User: The target is the arginine repressor from Bacillota, possibly just one domain of it: MKSKRHAMITRLIAAQNIETQEELAGILREHGFSVTQATVSRDIKELRLVKVLTSEGRYRYATVEKAEADMQERFIQMFTNCVLSVNSAGNLIVLKTIAGSASAACEAVDSLKWPEILGTIAGDNTIFLAVHDVKAVPELVRKFQKMMK

The starting design is a 92-residue minibinder: SYRSERKYVRAAIRELKKGKVPVINLREASLDFAYYMMKLGDRDEKMLEAHREVREVIRGDMTEEEYERAKEELVRLLEKLERKIEEAERRQ

Folding the sequences together gives this model.
């Protein structure tokens, strides 16, 4: 019933690129669900489905949780592409980046929403991160270093 | 390639222009803008500052008015980025 239909929707959007409500309805009918377009529209809202852009330039449905996980992977990839070194001085973490890349690396760091980080400021090739508690700095540095591997 | 990057940016512009999108889509597009500006090596200070302002707004909770303004500005920035990618493609 509703829970079985929702479980099927979740499985289907994970397995294939479904771009429209009409496509989703059609695929659900192929799997034996008797659905109207209004039913599918409500399911999308209840499941909190969003459209996300794939690397091929096409959108697909995904859950918010999956979209956030995929975006975190993209932040890590941007970080590894931009950041050359990680060091600290007291409550500051200093990231060195490829010339002109500090803004992109800053976007990646901001998107992680790590509560230990008060704020960031970026120049052309350098980011300073202000950290709440100096005791948190070593672990944050290790996290950044692990992202660079 | 510049061609696939242009296609990607165009798809993001189209989706944002269709109407109200979830906040995750604005954050996704903001990250894409930063990434492709970096890959181009483009240091257009006005665009980067405008993007920083958008980033600061979408990071937090937004009023409906702040949402619409941030989305409009992000679309404008992505349109400029698309043209820069097109120019880079032509020089190749």
């Amino acid at each position: 019933m509703k829970s079985k239909r929702h479980a099927m929707i979740t499985r289907l959007i994970a397995a294939q690129n479904i771009e429209t409500q009409e496509e989703l309805a059609g695929i659900l009918r192929e799997h034996g669900f008797s659905v109207t377009q209004a039913t599918v529209s409500r399911d999308i809202k209840e499941l909190r489905l969003v459209k996300v852009l794939t690397s091929e330039g096409r959108y697909r449905y995904a859950t918010v949780e999956k979209a956030e996980a995929d975006m975190q992977e993209r932040f890590i990839q941007m970080f590894t592409n931009c950041v050359l070194s990680v060091n600290s001085a007291g409550n500051l973490i200093v990231l060195k980046t490829i010339a002109g890349s500090a803004s992109a690396a800053c976007e990646a760091v901001d998107s992680l929403k790590w509560p230990e980080i008060l704020g960031t400021i970026a120049g052309d090739n350098t980011i300073f991160l202000a950290v709440h508690d100096v005791k948190a700095v070593p672990e944050l540095v290790r996290k950044f270093q692990k992202m660079m591997k | 390639s510049y061609r696939s990057e242009r296609k990607y940016v165009r798809a993001a512009i189209r989706e944002l222009k269709k109407g109200k999108v979830p906040v995750i889509n604005l954050r996704e597009a903001s990250l894409d803008f930063a990434y492709y500006m970096m890959k181009l090596g483009d240091r257009d200070e006005k665009m980067l500052e405008a993007h920083r302002e958008v980033r600061e707004v979408i990071r937090g909770d937004m009023t409906e008015e702040e949402y619409e303004r941030a989305k409009e500005e992000l679309v404008r920035l992505l349109e400029k980025l698309e043209r820069k990618i097109e120019e880079a493609e032509r020089r190749q």

Where does it sit on the target?

Model: All structures and outcomes here are computed, not measured. The binder's second helix lies across a largely nonpolar patch formed by target M71, F75, M78, C82 and A104, with R74 alongside. Its first helix meets the target strands carrying K51, L53 and Y59, and its third faces the target's acidic E107 and D110. The starting design is the initial reference, and a mutation is carried forward only if it improves on the reference.

User: What does R27D, in the second helix, do in the first trial?

Model: It scores below the reference. Binder R27 rests against target M71 and lies near the like charge of target K113, so an acid might seem a sensible replacement. With aspartate, however, the binder cannot be placed reliably. Losing the long side chain against M71 may matter, but there are no dependable new contacts to confirm that.

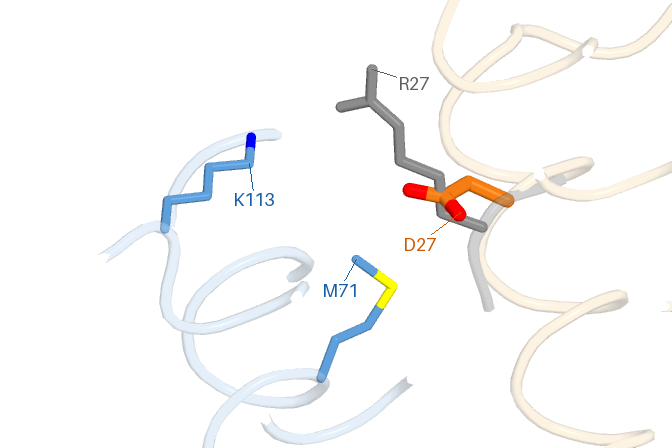
R27D is shown with target M71 and K113, with the old side chain in gray, the new one in orange and target residues in blue. The close-ups each come from a single predicted structure, whose polar contacts are dashed; the text goes by what most predictions agree on, which may be fewer bonds.

User: What about R55K, in the third helix?

Model: The prediction is essentially unchanged, so R55 stays. The arginine lies against target E107 and forms a salt bridge with D110. Lysine does the same and also pairs with E107, while binder R43 loses its contact with target A99. Either long, positive side chain seems to suit this acidic patch.

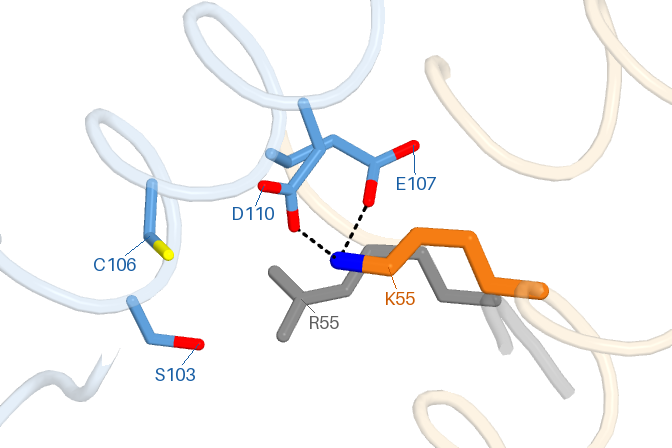
R55K is shown with target S103, C106, E107 and D110.

User: How does L31N fare in the second helix?

Model: The calculation disfavors it. Binder L31 nestles against target R74, F75 and M78, whereas the asparagine variant yields no trustworthy arrangement of the complex. A short polar amide is probably a poor substitute for leucine on such a greasy surface.

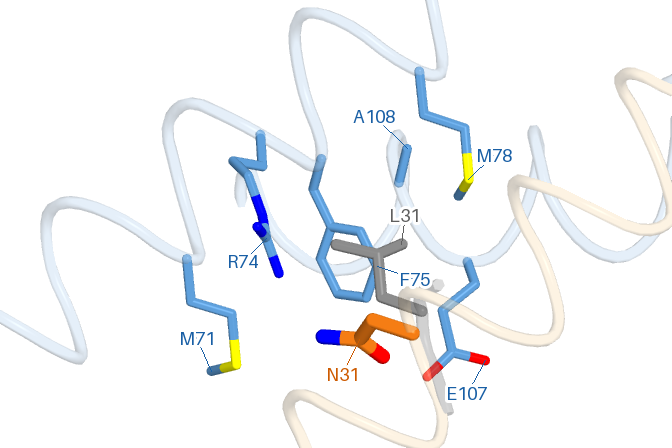
L31N is shown with target residues including M71, R74, F75 and M78.

User: And A34I, about a turn farther along?

Model: It scores level with the reference and is not kept. Alanine and isoleucine both touch target A104, and the larger side chain finds no additional partner. Elsewhere, binder K7 gains a hydrogen bond to the backbone of target E56. The extra bulk appears to be tolerated without being useful.

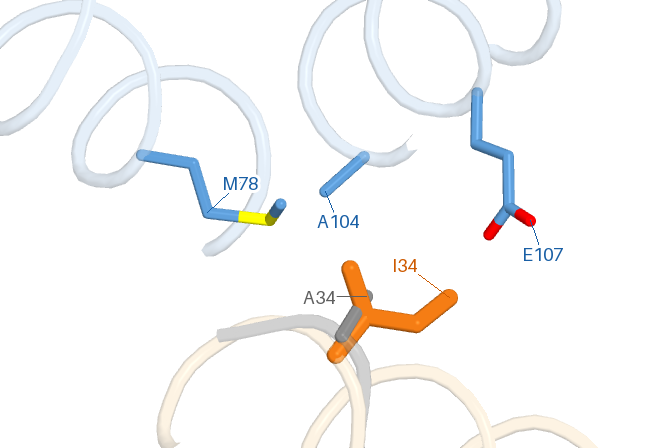
A34I is shown with target M78, A104 and E107.

User: Back at binder position 31, what happens with L31H?

Model: That is a predicted loss. Leucine's fit against target R74, F75 and M78 again gives way to an uncertain placement. Histidine is larger than asparagine but also polar, so the two trials together suggest that this position needs nonpolar character.

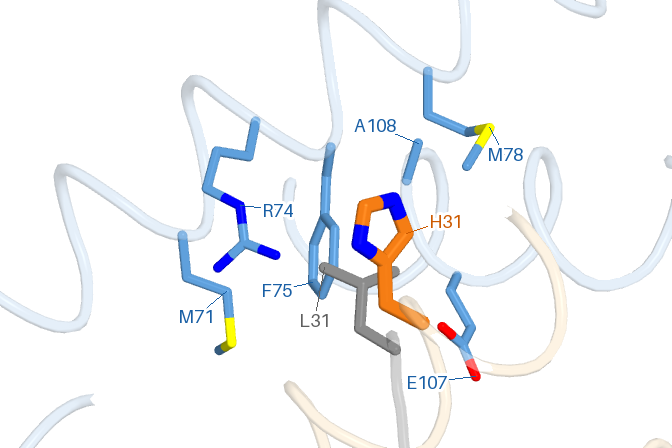
L31H is shown amid target M71, R74, F75 and M78.

User: What does R59H do in the third helix?

Model: It scores above the reference and is carried forward. Binder R59 offers a salt bridge to target D110. Histidine gives that up, but settles against target F75, D110 and S111 and hydrogen-bonds to E107. Binder H51 also gains a hydrogen bond to target E107, and binder E28 now touches target L53. A compact ring that combines packing with hydrogen bonding plausibly suits this border between nonpolar and acidic surfaces.

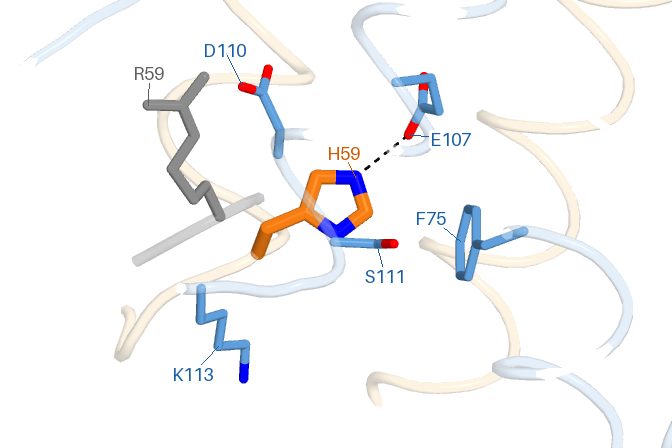
R59H is shown with target F75, E107, D110 and S111.

User: With H59 in the reference, how does R55N compare?

Model: It is disfavored. In this reference, binder R55 runs along target C106 and E107 and pairs with D110. Asparagine hydrogen-bonds to both acids but cannot make a salt bridge. Binder H51 and H59 also lose their hydrogen bonds to target E107, and H59 leaves target F75. Neutral hydrogen bonds apparently do not replace a long, charged side chain here.

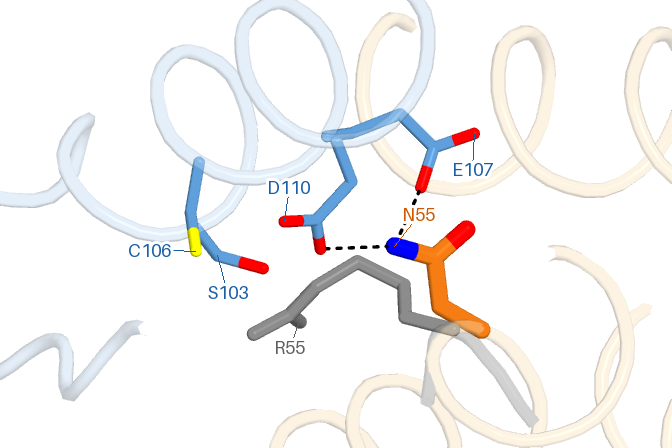
R55N is shown beside target S103, C106, E107 and D110.

User: And R55Y at the same position?

Model: This also scores below the reference. Tyrosine still leans on target E107, but the salt bridge to D110 disappears, as does the contact between binder H59 and target F75. New contacts elsewhere, including a hydrogen bond from binder Y35 to target N81, do not compensate. Since only lysine holds level among these replacements, positive charge looks like the important property.

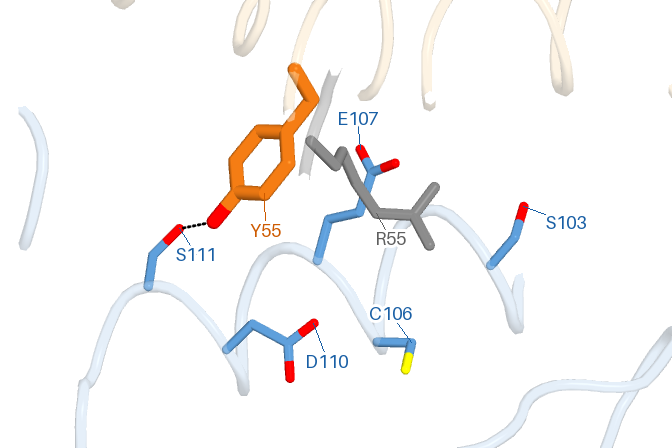
R55Y is shown with target C106, E107, D110 and S111.

User: Moving to the first helix, what comes of A12W?

Model: The result is a predicted loss. Binder A12 only grazes target L53 and Y59. Tryptophan makes fuller contact with L53, but binder E28 loses both its packing and its backbone hydrogen bond there, and binder I24 comes away from target V50. The large ring seems to gain its place at the expense of neighboring interactions.

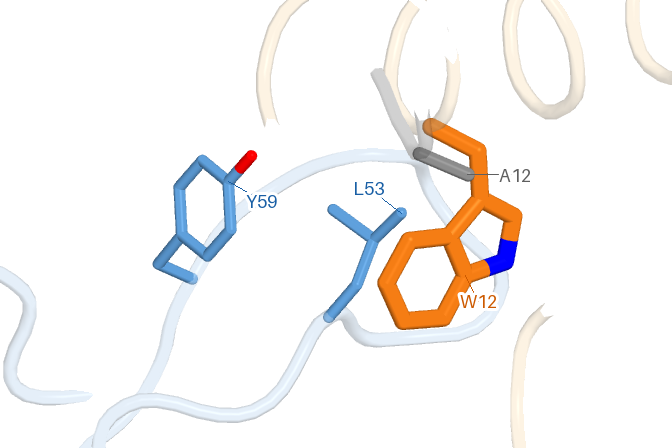
A12W is shown with target L53 and Y59.

User: How does H59K turn out in the third helix?

Model: The calculation disfavors it, so histidine remains. Lysine finds no lasting partner on the target, giving up the ring's contacts with F75, D110 and S111 and its hydrogen bond to E107. Binder E28 also loses its packing against target L53 and M71. Both lysine and arginine trail histidine, suggesting that fit matters more than positive charge at this position.

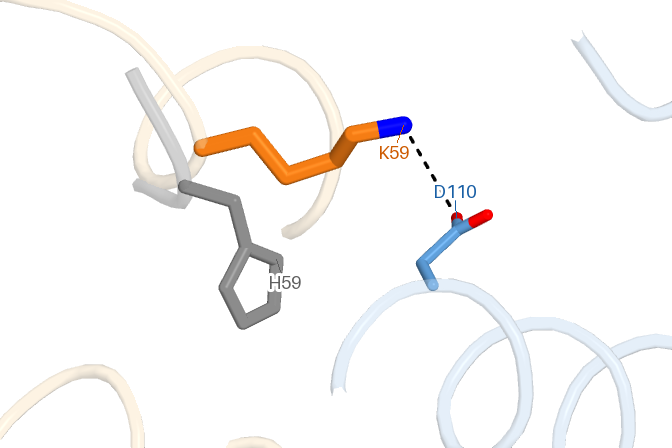
H59K is shown near target D110, with the old binder overlaid on the new pose.

User: What about E28L, in the second helix?

Model: It scores below the reference. Binder E28 touches target L53 and M71 and hydrogen-bonds to the L53 backbone. Leucine retains only the M71 contact, and farther away, binder H51 and H59 lose their links to target E107 and F75, respectively. Leucine's side chain cannot hydrogen-bond to the strand, which is a likely cause.

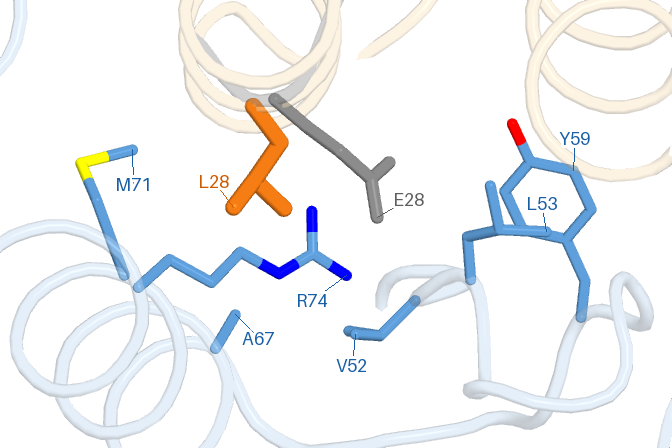
E28L is shown with target V52, L53, M71 and R74.

User: And M38I, farther along that helix?

Model: This mutation brings a predicted loss. Binder M38 contacts target C82 and S101, and isoleucine keeps these while adding M78 and A104, so the local contacts do not explain the result. The cost may lie elsewhere, since binder H51 loses its hydrogen bond to target E107 and binder H59 parts from target F75.

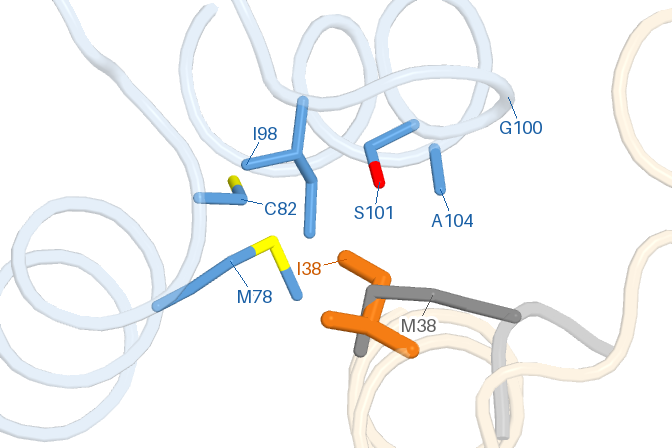
M38I is shown with target M78, C82, S101 and A104.

User: What does E15Y do in the first helix?

Model: It scores far above the reference and is adopted. Binder E15 rests on target Y59, while tyrosine lies against both Y59 and K51. A broad aromatic ring can cover another ring and the hydrocarbon stretch of a lysine more effectively than glutamate can. That probably underlies the large predicted gain, as no other contacts change.

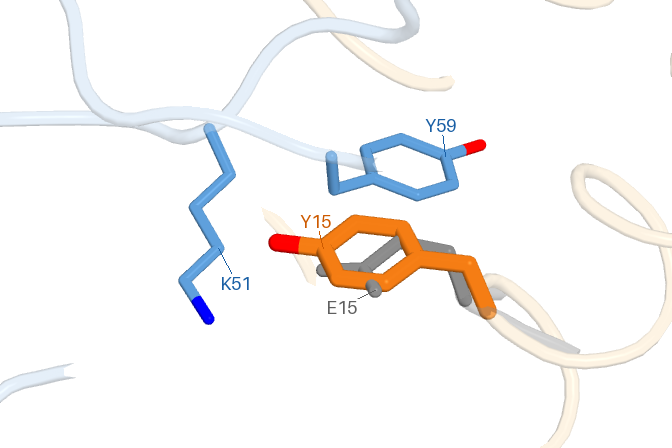
E15Y is shown with target K51 and Y59.

User: From that reference, how does Y8M fare in the same helix?

Model: The calculation favors it, and M8 joins Y15 and H59 in the reference. Binder Y8 touches target L53 and S55. Methionine keeps both and adds T54, while binder K7 gains a hydrogen bond to the backbone of target E56. A flexible chain may follow this strand and its adjoining loop more closely than a rigid ring does.

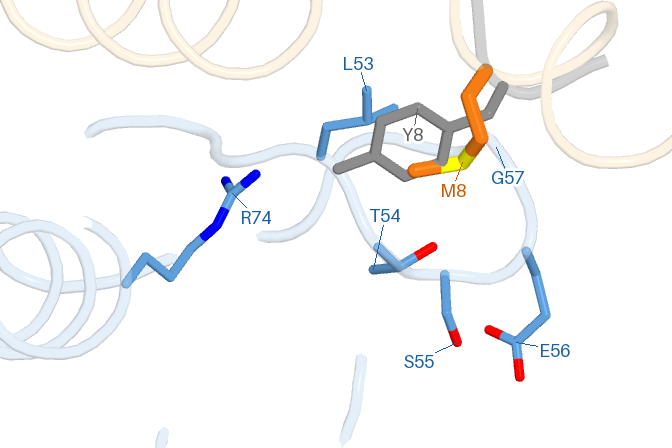
Y8M is shown with target L53, T54, S55 and E56.

User: What happens with M8R?

Model: There is no appreciable predicted change, so M8 stays. Arginine still lies against target L53 and trades the packing on T54 and S55 for hydrogen bonds to the L53 and T54 backbone. It also approaches the like charge of target R74, and binder H59 loses contact with target F75. These effects may cancel, which fits a position that accepts long, flexible side chains.

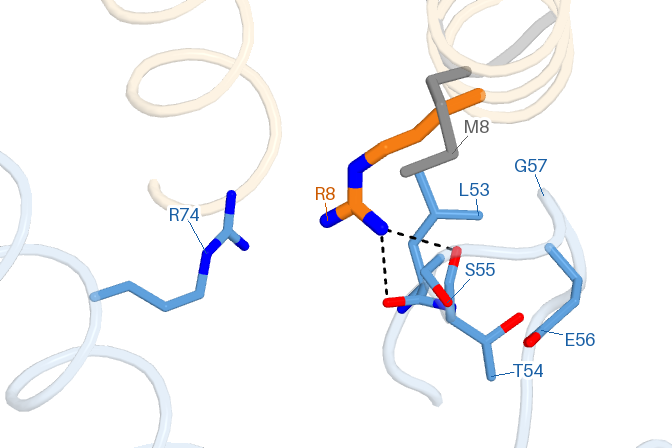
M8R is shown with target L53, T54, S55 and R74.

User: How does L31N, in the second helix, fare against the present reference?

Model: It is disfavored here too. Binder L31 now sits against target M71, R74, F75 and M78, while asparagine merely brushes M71. Binder S30 also loses its hydrogen bond to target E107, and binder A34 and R43 lose their packing on target A104 and D124, respectively. Leucine appears to anchor the helix in a way that the gains elsewhere cannot replace.

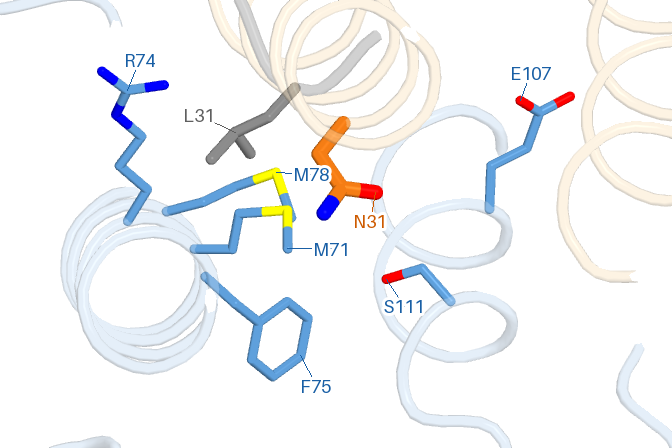
L31N is shown with target M71, R74, F75, M78 and E107.

User: Which design comes out best overall?

Model: The one carrying Y8M+E15Y+R59H, which scores far above the start and has a confidently predicted interface. Its sequence is: SYRSERKMVRAAIRYLKKGKVPVINLREASLDFAYYMMKLGDRDEKMLEAHREVREVIHGDMTEEEYERAKEELVRLLEKLERKIEEAERRQ

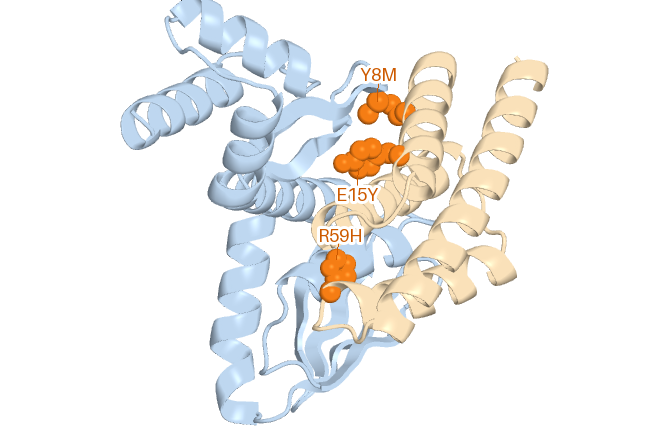
The whole final complex is shown with the target in pale blue, the binder in pale orange and the side chains of Y8M+E15Y+R59H as orange spheres.

User: What does this target want from a binder?

Model: The predictions favor a nonpolar anchor at binder position 31, with leucine against target M71, R74, F75 and M78, supported by binder E28 hydrogen-bonding to the backbone of target L53. In the first helix, they favor tyrosine at 15 against target K51 and Y59, and a long, flexible side chain at 8 beside target L53 and T54. In the third helix, they favor a positive charge at 55 for target D110, and histidine at 59 between target F75 and the acidic patch.

On the binder, the calculation argues against polar residues at 31, neutral ones at 55, lysine or arginine at 59, aspartate at 27 and leucine at 28. It also disfavors tryptophan at 12 and isoleucine at 38, where added local packing comes with contacts lost elsewhere in the interface.